The target was a phage protein, and the site was a patch of helices and connecting loops, bound in the models by an antibody Fv. Every structure and outcome here was computed, so effects on binding are inferred rather than measured.

Target sequence: MKENKVITLIIGENEINFEPNIIAYNSMINDMTMDNKIVPIVTYLRRIVWPASKAALDELLQIPGAAMQMVERVNAEYAPKLDIEIKN

Starting Fv: VH: EVQLVESGGGLVQPGGSLRLSCAASGFTDNYRFYHWVRQAPGKGLEWVAYISTALAYTSYADSVKGRFTISADTSKNTAYLQMNSLRAEDTAVYYCAREKFVFIPGDPIENTSFIAYWGQGTLVTVSS VL: DIQMTQSPSSLSASVGDRVTITCRASQSIGNKLAWYQQKPGKAPKLLIYSASNLHSGVPSRFSGSRSGTDFTLTISSLQPEDFATYYCQQTDSLRSTFGQGTKVEIK

The predicted pose of the binder on its target:
Amino acid sequence: MKENKVITLIIGENEINFEPNIIAYNSMINDMTMDNKIVPIVTYLRRIVWPASKAALDELLQIPGAAMQMVERVNAEYAPKLDIEIKN
Amino acid sequence: EVQLVESGGGLVQPGGSLRLSCAASGFTDNYRFYHWVRQAPGKGLEWVAYISTALAYTSYADSVKGRFTISADTSKNTAYLQMNSLRAEDTAVYYCAREKFVFIPGDPIENTSFIAYWGQGTLVTVSS
Amino acid sequence: DIQMTQSPSSLSASVGDRVTITCRASQSIGNKLAWYQQKPGKAPKLLIYSASNLHSGVPSRFSGSRSGTDFTLTISSLQPEDFATYYCQQTDSLRSTFGQGTKVEIK
Repeated sequence: MKENKVITLIIGENEINFEPNIIAYNSMINDMTMDNKIVPIVTYLRRIVWPASKAALDELLQIPGAAMQMVERVNAEYAPKLDIEIKN
Repeated sequence: EVQLVESGGGLVQPGGSLRLSCAASGFTDNYRFYHWVRQAPGKGLEWVAYISTALAYTSYADSVKGRFTISADTSKNTAYLQMNSLRAEDTAVYYCAREKFVFIPGDPIENTSFIAYWGQGTLVTVSS
Repeated sequence: DIQMTQSPSSLSASVGDRVTITCRASQSIGNKLAWYQQKPGKAPKLLIYSASNLHSGVPSRFSGSRSGTDFTLTISSLQPEDFATYYCQQTDSLRSTFGQGTKVEIK
């Protein structure tokens, strides 16, 4: 199943468009180790960004902490926290 | 000064429930990767659960899967552990812990992370 | 899951002794291993990350090394304040695991 929702982040003067999908998200999770998280995140963001936004993304990724902040905002929309309860 | 403060421990009967809280303060980074690690009296450390809001991801040790739920409220800088169907073997001090990230100088991407920040723990006793 | 087998389970040594603690992983984990010190009634304290990197503020008498799946924590000259239990932790998986601990007693 493929998600085609476009998520637009506005970061200063930059407008960055992302189109996440479940295959890319799962690949990001599967590539992680406890002590190496930033590289899989950057790979994921580069994989889902629109071509027109790629240059702006690459500039933003030179800012420490930017990858983590961007993926958090993307995942807030794409993979929202579910309120799951077990029926007693 | 960075600080993690656990709360919510106490005495509970087998089959009961408790909710632990871990309040984080003083952190200036957005690397909100939290762990719960427990230690039964006189025993070693056992990793229990992990949450990242940035990854929208959680994972659990097999010993607690299906009974415990980790969650976080970013607006309150607080992580939680909901513990249901408690058993005597769940008796332990429960530590909240948070990761620290170290970056290679001049490289905003290459890094490593590890558990560096620990609370002082909250005791959970499961006894009839 | 990756099992971490730590040895010895306890040891006694004199101030000034060289102390070696070993941790073996059940599979290859590269250098993805951390060492912790825990004193009674206190939370664990990180000593070493990535097998050999000394965490900030940790005395230089502590060192770590790797040979294949065998990892070693060395205290070059044991001090009275080094009385504690030491744990290894594999960091190759998000489902992390700890060794069972090594209690170091000082005579």

Numbering runs sequentially along each chain, without an antibody scheme. Binder residues are marked heavy or light. In the starting model, the target's Met32 to Asn36 loop and neighboring Lys37 lay against both chains. Heavy CDR-H2 covered target Tyr25, Met28 and Ile29, and reached Met68, Glu72 and Asn75 on another helix. Each round mutated the best design so far, called the parent.

The first round changed heavy Phe33 to Ala and heavy Phe101 to Ile, and predicted binding was essentially unchanged. In CDR-H1, Phe33 had rested against target Lys37 and Met68, whereas alanine kept no steady contact. In CDR-H3, Phe101 had covered target Lys37 and Ile38, while isoleucine only grazed Ile38 and Met68. New contacts, from heavy Pro108 to target Pro64 and heavy Asn111 to target Asn36, may have compensated. The parent was kept.

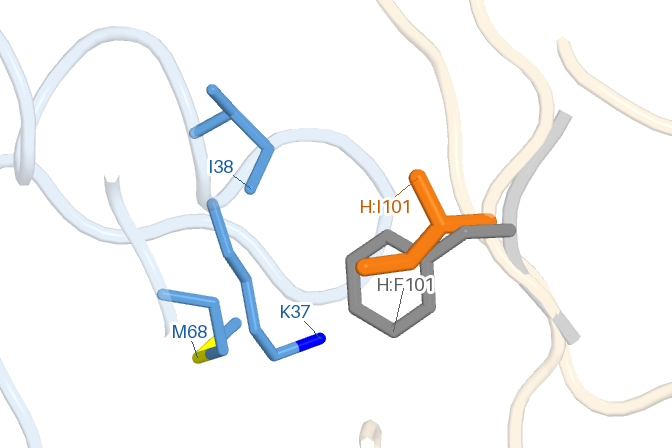
Heavy Phe101 to Ile near target Lys37, Ile38 and Met68, with the old side chain gray, the new one orange and target residues blue. Throughout, dashed lines are the polar contacts of just the one model drawn; the text counts only contacts that most of the models share.

Heavy Phe33 to Arg came next, with light Ser96 to His, and the modelled interaction got much weaker. The variant could not be placed reliably, so its contacts were unknown. Arginine would bring positive charge beside target Lys37, and histidine would add bulk where the CDR-L3 serine had just brushed target Met34. Either could have been responsible.

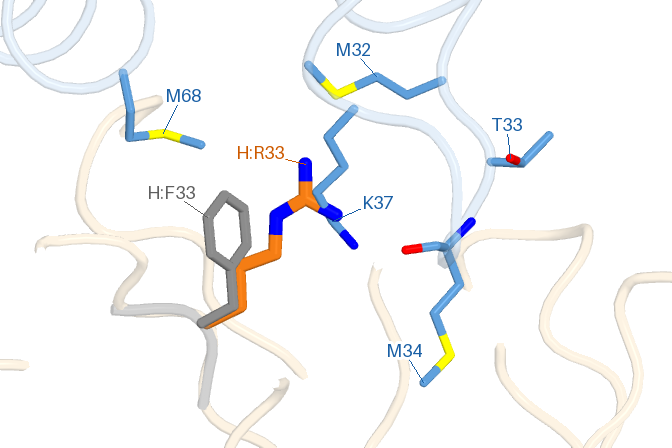
Heavy Phe33 to Arg, overlaid on the parent's pose, with target Met32, Thr33, Met34, Lys37 and Met68.

Round three tried heavy Ala56 to Pro, which performed about as well as the parent in silico. This CDR-H2 position hydrogen bonded to target Tyr25 through its backbone both before and after, which probably explained the tolerance. Small contact gains and losses appeared elsewhere, and the mutation was not retained.

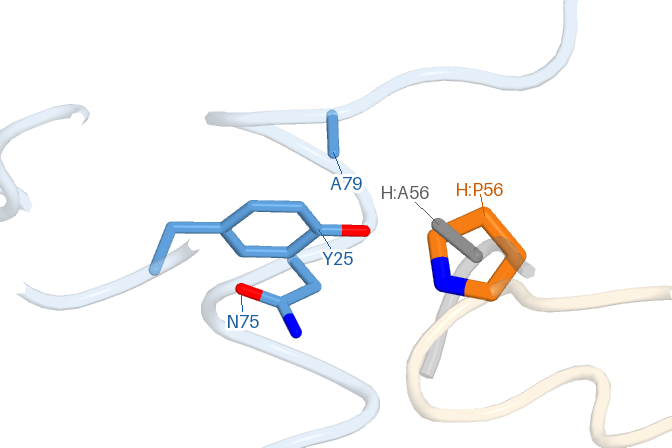
Heavy Ala56 to Pro beside target Tyr25, Asn75 and Ala79.

Pairing heavy Tyr50 to Gln with heavy Glu99 to Ala gave a large predicted loss. Both original residues had engaged target Lys37, the tyrosine by packing and the glutamate through a salt bridge. No trustworthy pose emerged. Leaving the lysine without its countercharge was a plausible cause, though the mutations were never separated.

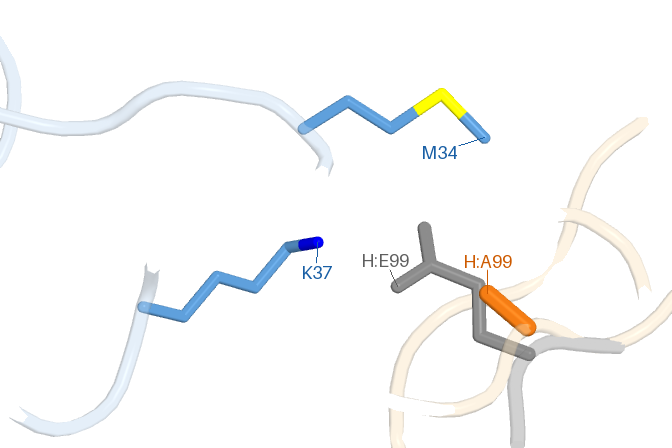
Heavy Glu99 to Ala, superimposed on the parent's pose, with target Met34 and Lys37.

With heavy His35 to Phe and heavy Ser113 to Phe, predicted binding was sharply reduced. His35 had lain against target Met34, while Ser113 in CDR-H3 had hydrogen bonded to target Lys37 and the backbone of Met34 and Asp35. Phenylalanine is far larger than serine and lacks its hydroxyl, so crowding and lost bonds seemed likely, but the model gave no dependable pose to check.

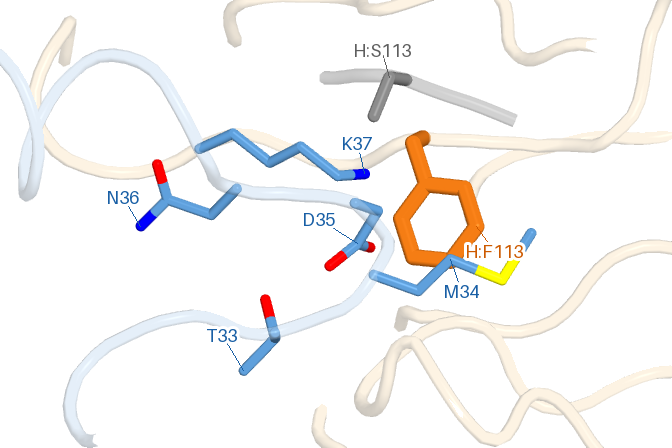
Heavy Ser113 to Phe, placed on the parent's pose, with target Thr33 through Lys37.

Round six combined heavy Ala54 to Leu with light Leu94 to Thr, and the variant underperformed in silico. Ala54 in CDR-H2 had nestled against target Met68 and Glu72, its backbone bonded to Asn75. Light Leu94 had only skimmed the target loop around Met34. Leucine may have been too big for the alanine's spot, although the new pose was uncertain.

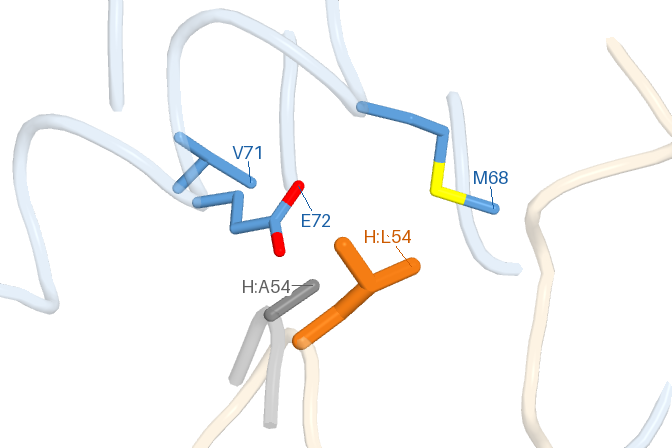
Heavy Ala54 to Leu near target Met68, Val71 and Glu72.

Heavy Asn30 to Phe together with heavy Ala54 to Lys made the modelled interaction far weaker. Asn30 in CDR-H1 had made only glancing contact with target Met68 and Gln69. Lysine might in principle have paired with target Glu72, but no credible pose formed. Both substitutions at heavy 54 were consistent with limited room, though each came with a second mutation.

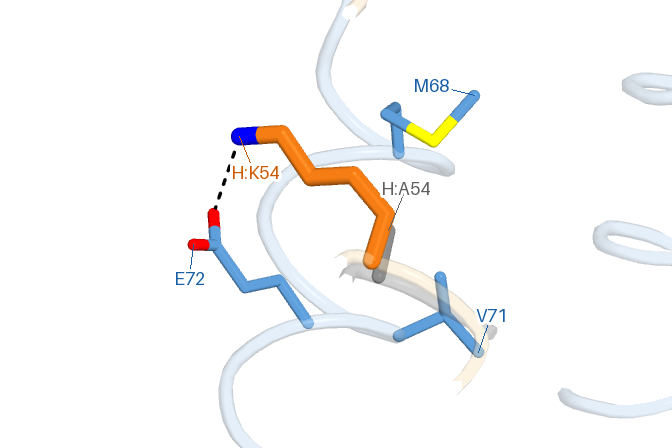
Heavy Ala54 to Lys alongside target Met68, Val71 and Glu72.

Round eight changed heavy Ile109 to Gln and produced a predicted gain. This CDR-H3 isoleucine had packed against target Val39 and Val42. Glutamine kept the Val42 contact and added a hydrogen bond to target Arg46, while heavy Glu110 took over at Val39. A side chain with a greasy stem and polar tip seemed to suit this boundary between hydrophobic and charged surface. The variant became the parent.

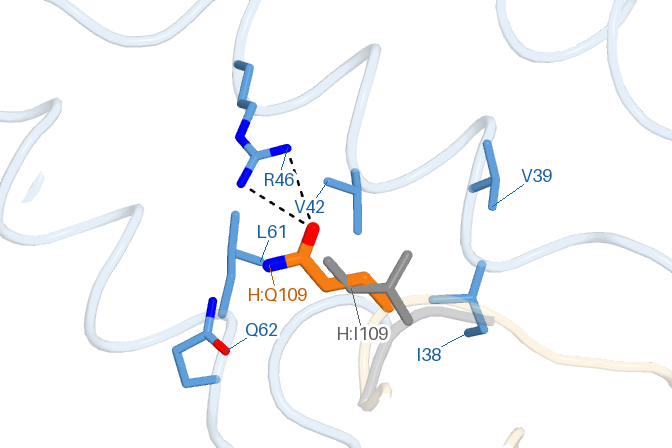
Heavy Ile109 to Gln among target Ile38, Val39, Val42, Arg46, Leu61 and Gln62.

Light Ser93 to Ile followed, and predicted binding was reduced. Both side chains at this CDR-L3 position scarcely reached target Met34, so local contacts did not explain the result. Elsewhere, several polar contacts formed, but heavy Gln109 lost its bond to target Arg46.

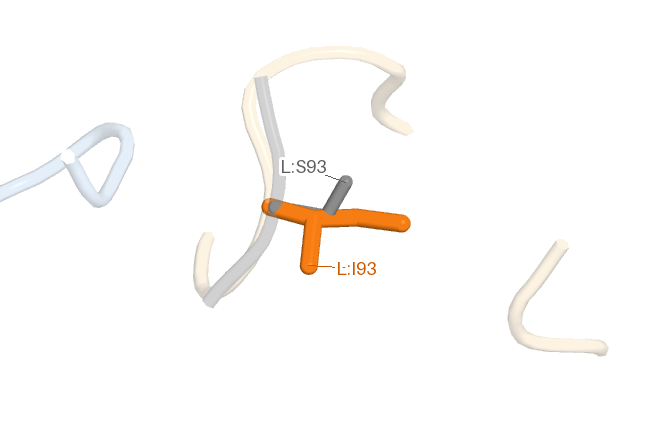
Light Ser93 to Ile, with no target residue near enough to be drawn.

The tenth round, heavy Asn111 to Asp plus light Gln89 to Tyr, brought a predicted loss. In CDR-H3, aspartate preserved the asparagine's hydrogen bonds to the backbone of target Lys37 and Ile38. Tyrosine, however, largely gave up the glutamine's packing on target Met34, as did heavy Ile115, although light Leu94 moved in. A disturbed fit around that methionine was one possible explanation.

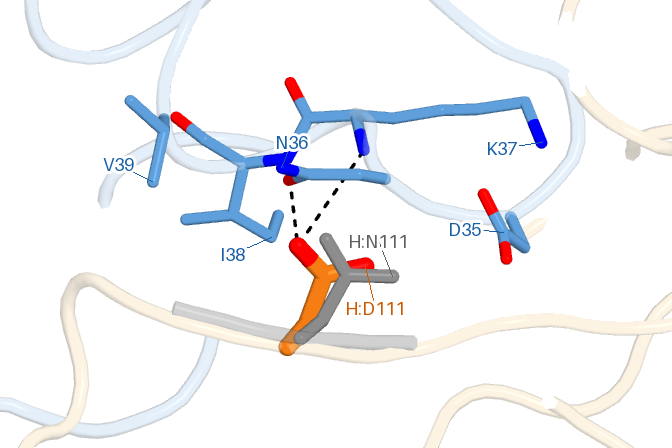
Heavy Asn111 to Asp next to target Asp35 through Val39.

Heavy Phe101 to Leu and heavy Thr112 to Arg together outperformed the parent in silico. Leucine packed on target Ile38, where this parent's phenylalanine had leaned on Lys37 and Met68. Threonine had hydrogen bonded to the backbone of target Asp35, whereas arginine formed a salt bridge with its side chain. Light Ser50 also bonded to Asp35, while heavy Ser113 lost two hydrogen bonds. Charge pairing may have helped, but neither mutation was tested alone. Both were carried forward.

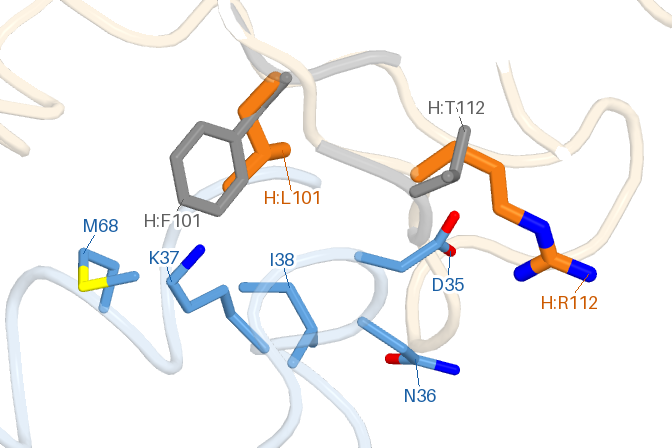
Heavy Phe101 to Leu and heavy Thr112 to Arg, with target Asp35, Asn36, Lys37, Ile38 and Met68.

When heavy Ala56 to Val was joined with heavy Asn111 to Met, the modelled interaction got weaker. Valine kept the backbone bond to target Tyr25 and added packing on Ala79. Methionine still touched target Ile38 but could not reproduce the asparagine's bonds to the Lys37 and Ile38 backbone. Those missing bonds were the likelier cause, although heavy Phe103 and Pro108 also lost contacts.

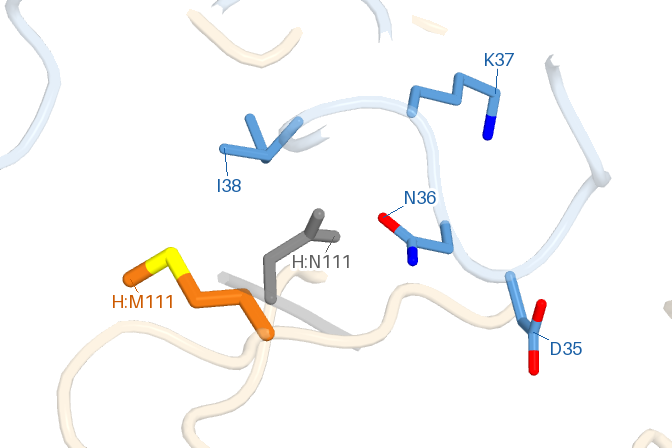
Heavy Asn111 to Met beside target Asp35, Asn36, Lys37 and Ile38.

Round thirteen paired heavy Asn111 to Asp with heavy Arg112 to His, leaving predicted binding about the same. Aspartate again held the target backbone and added hydrogen bonds to Asn36. Histidine replaced the salt bridge to target Asp35 with a hydrogen bond. The salt bridge therefore looked dispensable when other polar contacts filled in. The parent stayed.

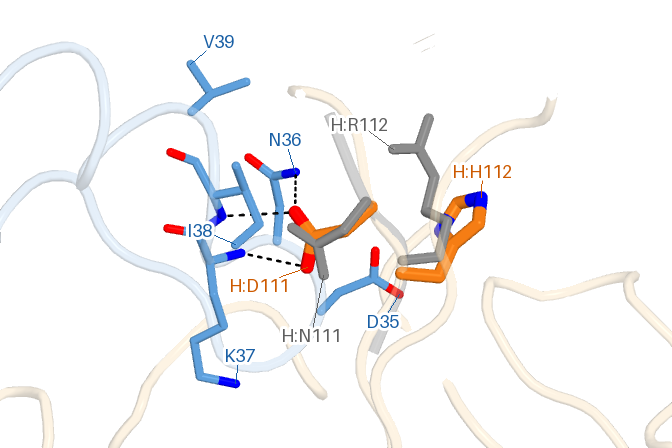
Heavy Asn111 to Asp and heavy Arg112 to His, with target Asp35 through Val39.

Light Ser96 to Thr, made on its own, improved predicted binding. Serine had hardly reached target Met34, while threonine packed against it, and heavy His35 dropped its own contact with that residue. One extra methyl group apparently fitted a space that the histidine of round two may have overfilled. This variant became the parent.

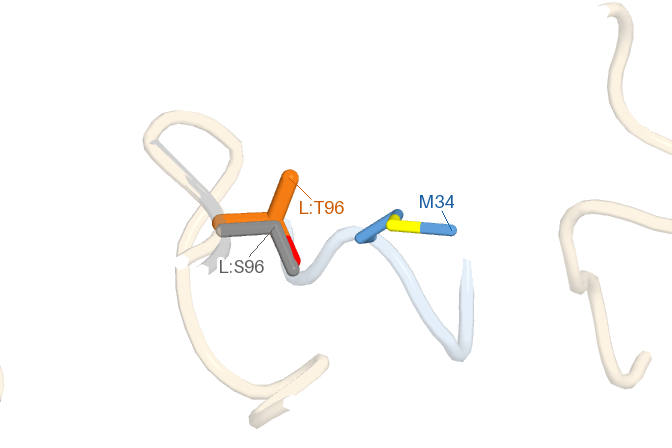
Light Ser96 to Thr against target Met34.

Combining heavy Arg112 to His with light Ser93 to Ile resulted in a predicted loss. This time histidine was left with only marginal contact to target Asp35, and isoleucine, like serine, remained at the fringe of Met34. Heavy Phe103 also came away from target Ile38, Pro64 and Gly65. Since Ser93 to Ile had already underperformed alone, the histidine could not be singled out.

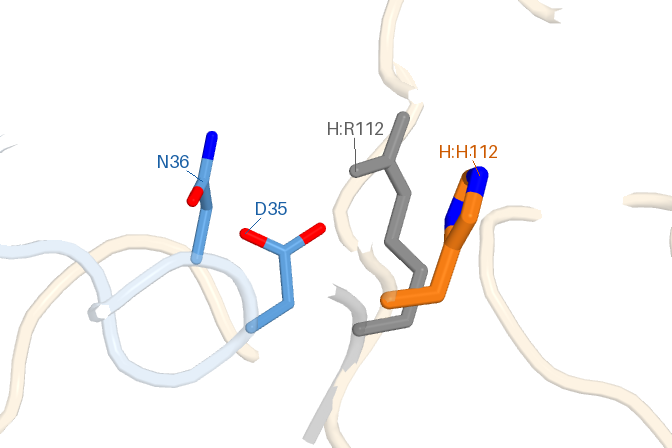
Heavy Arg112 to His near target Asp35 and Asn36.

The best design overall came from round fourteen and carried heavy Phe101 to Leu, Ile109 to Gln and Thr112 to Arg, plus light Ser96 to Thr. It far outperformed the start in silico, though its interface was predicted with only moderate confidence.

Final Fv: VH: EVQLVESGGGLVQPGGSLRLSCAASGFTDNYRFYHWVRQAPGKGLEWVAYISTALAYTSYADSVKGRFTISADTSKNTAYLQMNSLRAEDTAVYYCAREKLVFIPGDPQENRSFIAYWGQGTLVTVSS VL: DIQMTQSPSSLSASVGDRVTITCRASQSIGNKLAWYQQKPGKAPKLLIYSASNLHSGVPSRFSGSRSGTDFTLTISSLQPEDFATYYCQQTDSLRTTFGQGTKVEIK

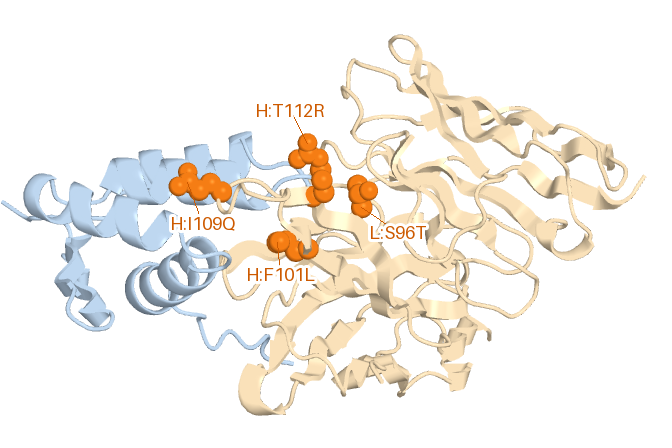
The final complex, with the target pale blue, the binder pale orange and the side chains changed from the start as orange spheres.

Taken together, the predictions favored a close fit around the target's Met34 to Ile38 stretch. Met34 was best served by threonine at light 96, alongside light Thr91 and heavy Ile115. Asp35 took polar partners, including heavy Arg112 and light Ser50, while Lys37 paired with acidic heavy Glu99. Heavy 111 suited a short hydrogen bonding side chain, asparagine or aspartate, and heavy 109 suited glutamine reaching target Arg46. Hydrophobic heavy Leu55, Tyr57 and Phe103 covered target Met28, Ile29 and Ile38 respectively, though they were never varied.

The clearest thing the predictions disfavored was isoleucine at light 93. On the less certain evidence of paired mutations, they also argued against bulk at heavy 54, heavy 113 or light 89, methionine at heavy 111, and either adding positive charge or removing the acid beside target Lys37.